Side-chain substitutions in a minibinder against ferredoxin

The surface of ferredoxin covered by the binder had two parts: a helical patch, where methionine and phenylalanine lay among aspartates, and a set of loops bearing further aspartates, a tyrosine and several small residues. The binder, a miniprotein of 86 residues, met this surface with its first strand, a loop and its first helix.

Target sequence: MIRLLMHSFDGTPHPLQGNEGQSVLDVAVQAGVAGIDGDCGGQLTCATCHVIVDPEWRDRLPPPVADETDMLDFAATPAGPGSRLACQLRLSMALDGLSLRLPRSQY

Starting binder sequence: GKVKVFELILPFKRPPRPRIHLEVWREGGIFFAEIELSKGLRKSDAREKVEKHREKRIKLLQKRGVSLEDAERLVRELERAVERLQ

Predicted starting complex, target first:
């Protein structure tokens, strides 16, 4: 079981738990976290699972593939340092304790 | 056969959660668009969504091998589809 901490834009913490192999999007949607939808279901054809990874975790993640970087250009909140698509972040034991924030909006 | 070059969903938050679905395909050196607009989509909302990031769409199509002329034509097809809404 792998723990996440996701903050809504207003700062509200959402401690989440998931299993290895699930995406961050899967876990957030299953828990009903508002502010993240993933309208394309992780197919990299939308940017509504935009998250901002906290600085201490950014270098511990695998780098995004070009398609993820391209799709982030369409995020409603402009992508910046630490921006990722939650559907592309797979839980592993190395990421236990991962912390990240939701942007102002996905639309 | 045809190859999908680009796909983008432009979703709307407000129920019934309509969306604009754009697929761009290549076949025999020709690029063409398949465009689906959800039932109930308002023209003004669709216009705003399509205009946002217009230049980014053109640039991404070019990155996928579509000429500027073809990219602009495909984006105009999307804009025309929006203008046919109620």
């Amino acid at each position: 079981m792998i723990r996440l901490l996701m903050h809504s834009f207003d700062g509200t913490p959402h401690p989440l738990q998931g299993n290895e192999g699930q995406s961050v999007l899967d876990v957030a949607v299953q828990a009903g976290v508002a502010g993240i939808d993933g309208d394309c279901g992780g197919q990299l054809t939308c940017a509504t699972c935009h998250v901002i990874v906290d600085p201490e975790w950014r270098d511990r993640l695998p780098p995004p593939v070009a398609d993820e970087t391209d799709m982030l250009d369409f995020a409603a909140t402009p992508a910046g340092p630490g921006s990722r698509l939650a559907c592309q972040l797979r839980l592993s034991m190395a990421l236990d304790g991962l912390s990240l924030r939701l942007p102002r909006s996905q639309y | 056969g045809k190859v999908k070059v680009f796909e983008l969903i432009l979703p709307f938050k407000r129920p019934p959660r309509p969306r604009i679905h754009l697929e761009v395909w290549r076949e025999g050196g020709i690029f063409f668009a398949e465009i689906e607009l959800s039932k109930g989509l308002r023209k003004s909302d669709a216009r705003e969504k399509v205009e946002k990031h217009r230049e980014k769409r053109i640039k991404l199509l070019q990155k996928r091998g579509v000429s500027l002329e073809d990219a602009e034509r495909l984006v105009r097809e999307l804009e025309r589809a929006v203008e046919r809404l109620q």

Each trial made one substitution in the template, meaning the best design up to that point, and was judged against it. All structures and effects came from computation, and none was measured by experiment.

1. Changing Lys56 to Tyr, in the binder's first helix, seemed to hurt predicted binding badly. The lysine had lain against target Asp73 and Phe74 and formed a hydrogen bond to the Asp73 backbone, whereas the variant could not be placed reliably. A flexible, positive side chain probably suited this acidic edge better than a rigid ring. Lys56 was kept.

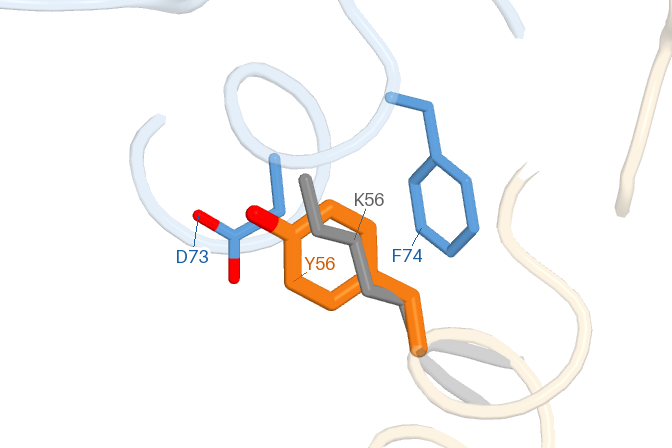
Lys56 to Tyr, laid onto the template's pose, with the old side chain in gray, the new one in orange and target Asp73 and Phe74 in blue. Each close-up shows one of several predicted models, with close polar atoms joined by dashes; a bond that most other predictions lack is treated as absent in the text.

2. The Ile9 to Glu variant looked like a step backward in the prediction and was set aside. In the first strand, Ile9 had touched target Cys40 and made a backbone-to-backbone hydrogen bond with target Thr45. With glutamate, no dependable binding arrangement emerged, perhaps because a negative charge was unwelcome near the target's acidic loops.

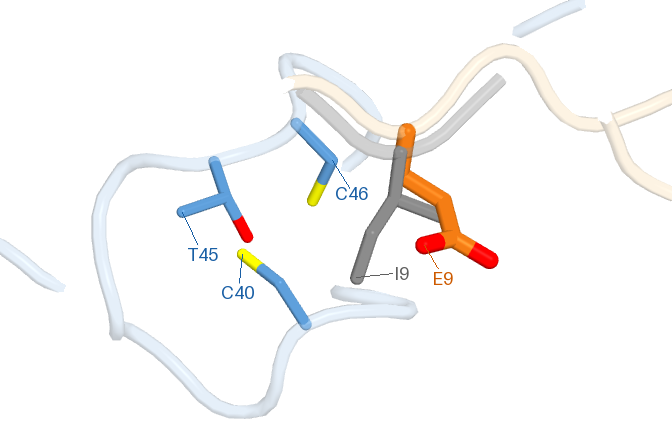
Ile9 to Glu, with target Cys40, Thr45 and Cys46.

3. Leu60 to Val, in the first helix, improved predicted binding and entered the template. Both side chains rested against target Asp70 and Phe74. Elsewhere, binder Phe6 gained contact with Phe74, while binder Lys63 lost its packing against Asp70. The shorter hydrophobic side chain may have let strand and helix settle more closely around the target's ring.

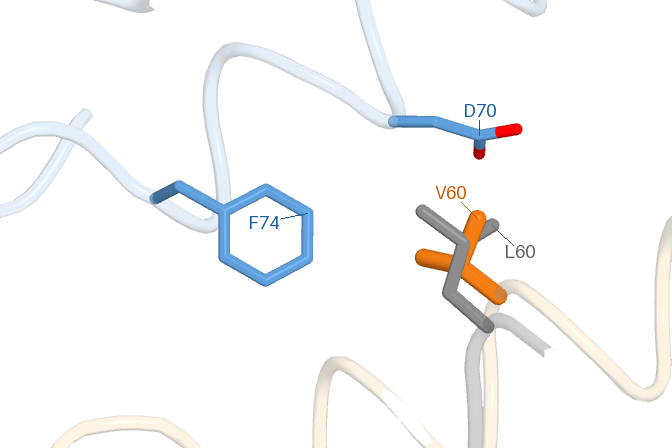
Leu60 to Val, with target Asp70 and Phe74.

4. With Glu7 to Phe, in the first strand, modelled binding suffered greatly. The glutamate had leaned on target Thr45, but the variant had no well-defined position on the target and was dropped. The ring may have fitted poorly, although that contact alone did not explain so large a loss.

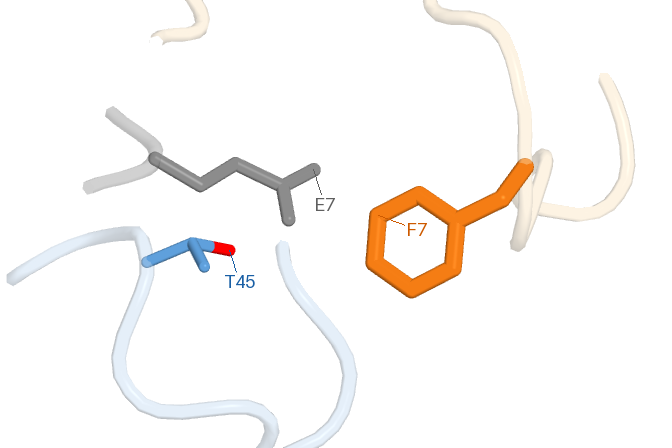
Glu7 to Phe, superimposed on the template's pose, with target Thr45.

5. When Val60 to Asn was introduced, the computed verdict was severe impairment. Valine had packed against target Asp70 and Phe74, and asparagine left the placement of the binder uncertain. Since the two are similar in size, polarity was the likely cause: an amide gives up favorable contacts with water when it is buried. Val60 remained.

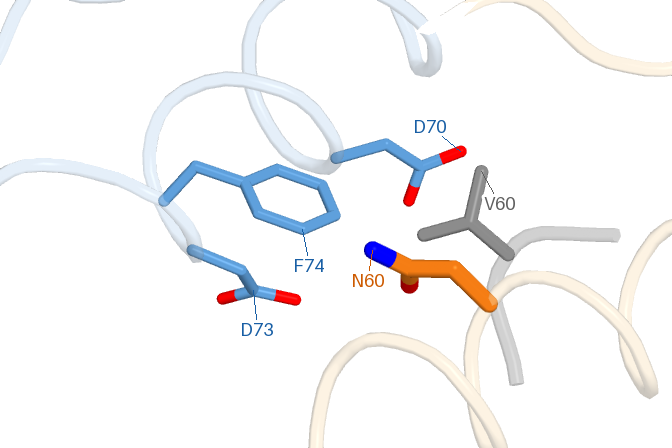
Val60 to Asn, with target Asp70, Asp73 and Phe74.

6. Changing Glu7 to Gln appeared to do great harm to predicted binding. The template's contact with target Thr45 again gave way to an unreliable model of the complex. Glutamine keeps nearly the shape of glutamate without its charge, so both substitutions here pointed to a role for the carboxylate, though the contacts revealed no charged partner on the target. Glu7 was retained.

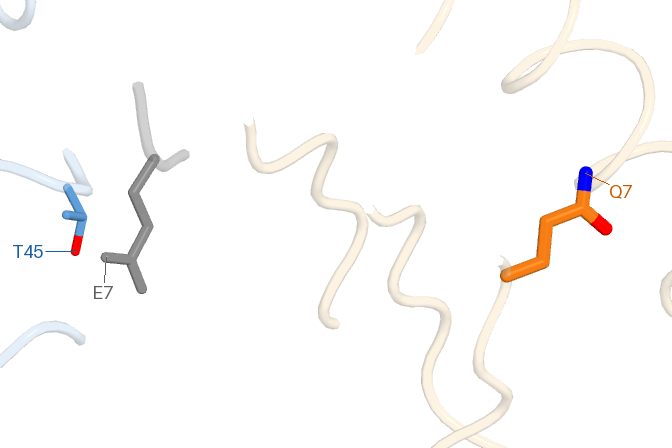
Glu7 to Gln, superimposed on the template's pose, with target Thr45.

7. The His53 to Tyr variant looked like an improvement in the model and became the template. This helix position already touched target Phe74, and tyrosine kept that contact while adding a hydrogen bond to the Phe74 backbone. Binder Arg17 also regained a salt bridge to target Asp39 that had been present in the starting design. This trial alone could not separate the effect of the larger ring from that of the polar contacts.

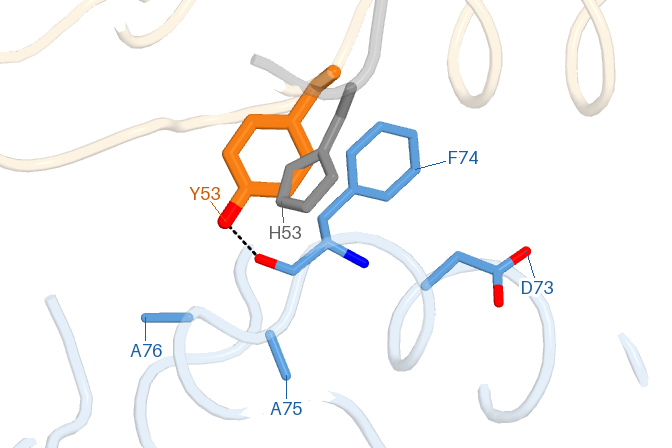
His53 to Tyr, with target Asp73, Phe74, Ala75 and Ala76.

8. Pro11 to Tyr, in the first strand, sharply impaired predicted binding and was rejected. Proline had nestled among target Asp39, Thr48 and Tyr107, while the variant found no convincing fit. The site may have been too tight for tyrosine, or the strand may have depended on proline's restricted backbone.

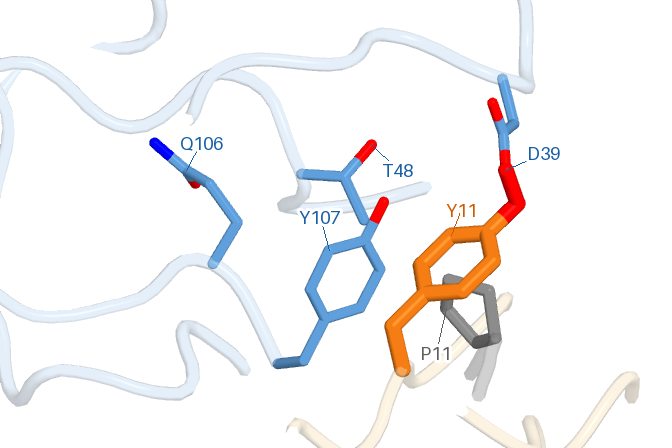
Pro11 to Tyr, with target Asp39, Thr48, Gln106 and Tyr107.

9. With Arg57 to Ile, in the first helix, modelled binding improved greatly, and the substitution was carried forward. Both residues packed against target Phe74, so no new partner accounted for the gain. Isoleucine presumably offered the ring a compact hydrocarbon surface without drawing a charged group into the contact.

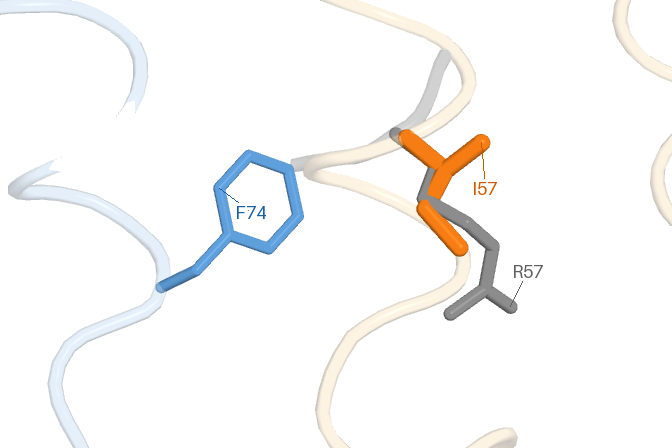
Arg57 to Ile, with target Phe74.

10. When Phe6 to Gln was introduced in the first strand, the predicted verdict was impairment, so Phe6 stayed. Phenylalanine had lain against target Phe74, whereas glutamine only grazed target Met71. Binder Ile9 gained contact with target Cys40 and binder Lys59 formed a salt bridge to target Asp73, while binder Arg17 lost its bridge to target Asp39. The gains apparently did not make up for the losses, notably the contact between aromatic rings.

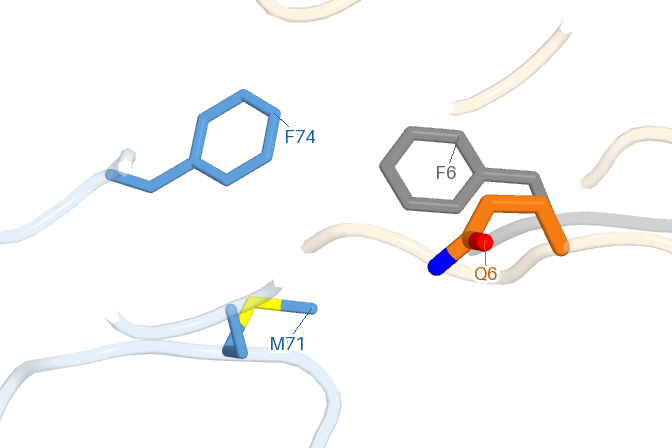
Phe6 to Gln, with target Met71 and Phe74.

11. Changing Ile57 to Met seemed hardly to matter for predicted binding, and the template kept isoleucine. Methionine preserved the contact with target Phe74. That a branched and an unbranched side chain served about equally suggested that hydrophobic character counted for more here than exact shape.

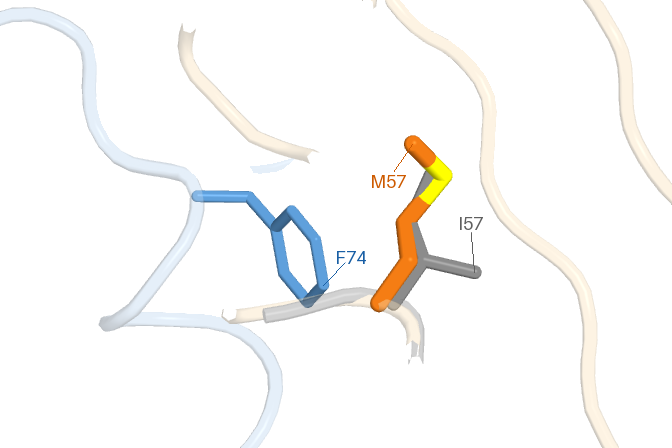
Ile57 to Met, with target Phe74.

12. The Ile57 to Asp variant looked like a long step backward in the calculation and was discarded. Where isoleucine had covered target Phe74, aspartate yielded no trustworthy complex. It offers little nonpolar surface and was probably repelled by the target's own aspartates. The original arginine, though also charged, had at least supplied a hydrocarbon stem and a complementary charge.

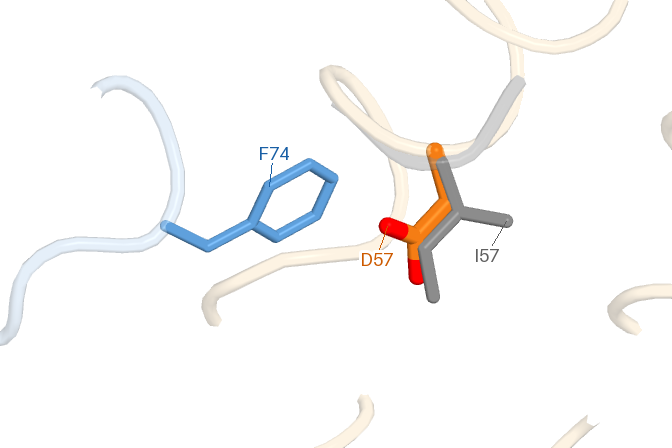
Ile57 to Asp, superimposed on the template's pose, with target Phe74.

13. Lys56 to Tyr, repeated on the current template, strongly impaired predicted binding and was again rejected. This time the variant could be placed: tyrosine still touched target Asp73 and Phe74 but lacked the hydrogen bond to the Asp73 backbone. Packing alone thus seemed unable to replace lysine's hydrogen bond, its positive charge, or both.

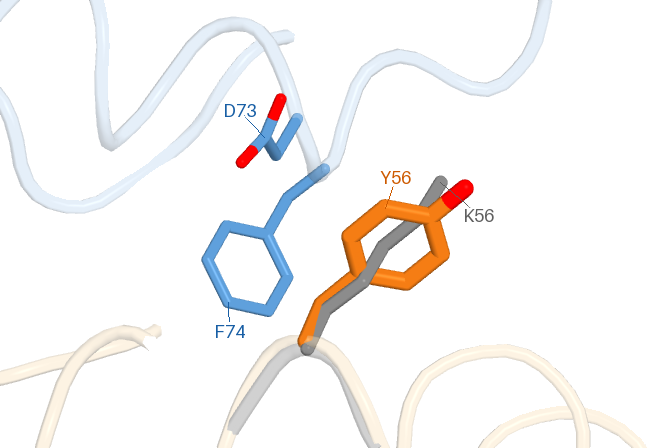
Lys56 to Tyr, with target Asp73 and Phe74.

14. With Arg17 to Asn, in the binder's loop, modelled binding was essentially unaffected. Arginine had formed salt bridges to target Asp37 and Asp39 and a hydrogen bond to target Tyr107, while asparagine made no lasting contact. Such interactions may have added little on balance, since water competes for charged groups and a long side chain is costly to immobilize. The template kept Arg17.

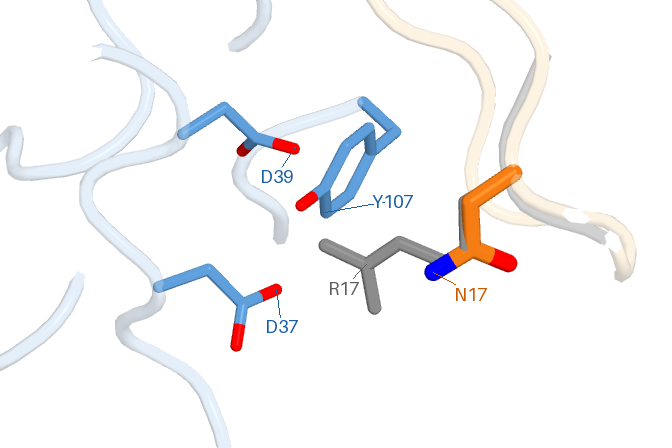
Arg17 to Asn, with target Asp37, Asp39 and Tyr107.

15. When Ile9 to Leu was introduced, the computed verdict was no real change, and Ile9 remained. Leucine preserved the backbone hydrogen bond with target Thr45 and touched target Cys40, which isoleucine no longer did in this template. Set beside the glutamate result, this suggested that the position favored an aliphatic side chain but was indifferent to where it branched.

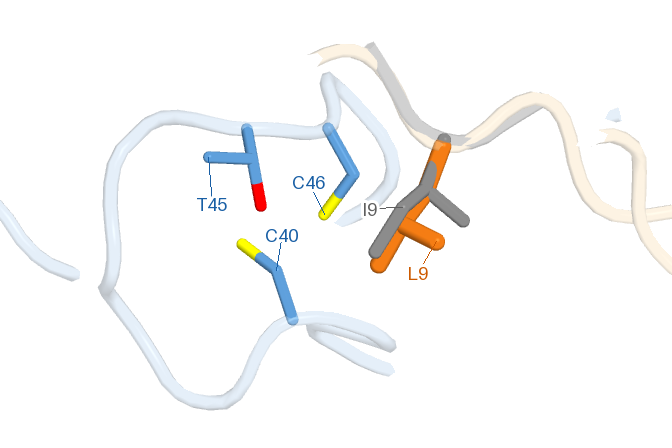
Ile9 to Leu, with target Cys40, Thr45 and Cys46.

16. The Tyr53 to Phe variant looked about equal to the template in predicted binding and was not adopted. Removing the hydroxyl abolished the hydrogen bond to the backbone of target Phe74 but left the packing intact. Tyrosine's earlier advantage over histidine therefore probably owed more to its larger, more hydrophobic ring than to that bond.

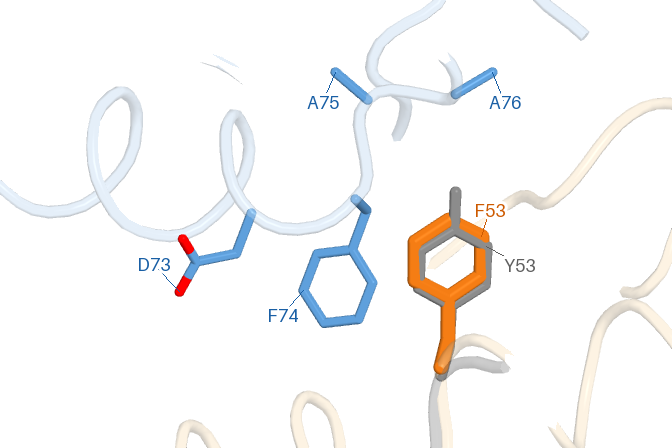
Tyr53 to Phe, with target Asp73, Phe74, Ala75 and Ala76.

17. Changing Lys13 to Gln, in the binder's loop, seemed to make little difference to predicted binding. Either side chain lay against target Tyr107, so the contact apparently did not require a positive charge. Lys13 was left in place.

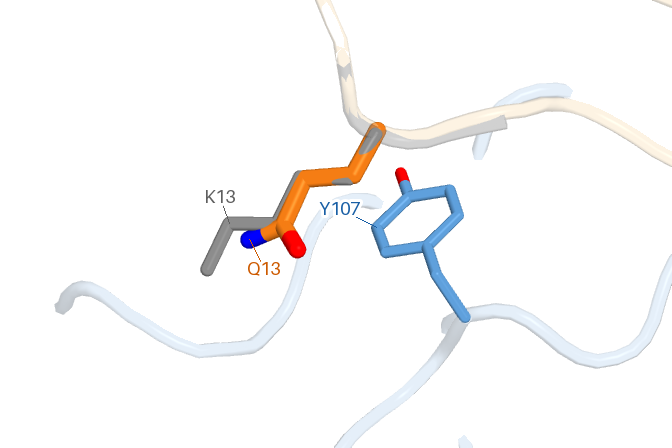
Lys13 to Gln, with target Tyr107.

The best design overall was the template established in trial 9, which combined Leu60 to Val, His53 to Tyr and Arg57 to Ile. Its predicted binding was far better than that of the starting design, and its interface was modelled with confidence.

Final binder sequence: GKVKVFELILPFKRPPRPRIHLEVWREGGIFFAEIELSKGLRKSDAREKVEKYREKIIKVLQKRGVSLEDAERLVRELERAVERLQ

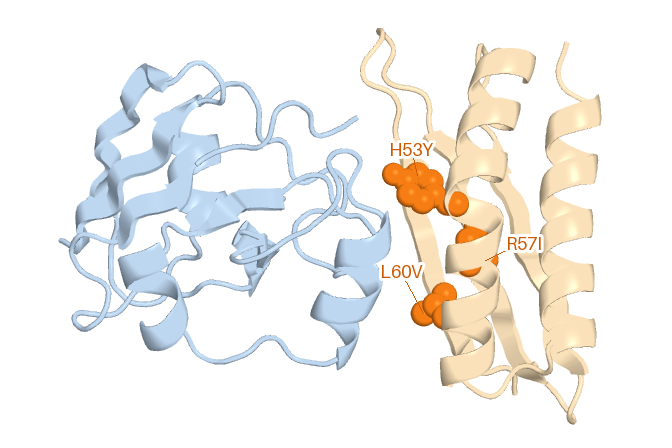
The final complex, with ferredoxin in pale blue, the binder in pale orange and the substituted side chains Tyr53, Ile57 and Val60 as orange spheres.

Above all, the predictions favored a hydrophobic enclosure for target Phe74. The binder's helix supplied it best with tyrosine or phenylalanine at position 53, isoleucine or methionine at 57, and valine in preference to leucine at 60. The strand completed it with Phe6 and the untested Leu8, which also touched target Met71. At the acidic rim, lysine was favored at binder position 56. Binder Lys63 formed a salt bridge to target Asp70, and binder Arg64 to target Asp67 and Asp70, though neither was varied.

Along the target's loops, the predictions favored a binder with glutamate at position 7, an aliphatic residue at 9 whose backbone paired with target Thr45, and proline at 11. Binder positions 13 and 17 each tolerated a neutral amide. The choices to avoid were amides at 6, 7 and 60, acids at 9 and 57, and aromatic rings at 7, 11 and 56.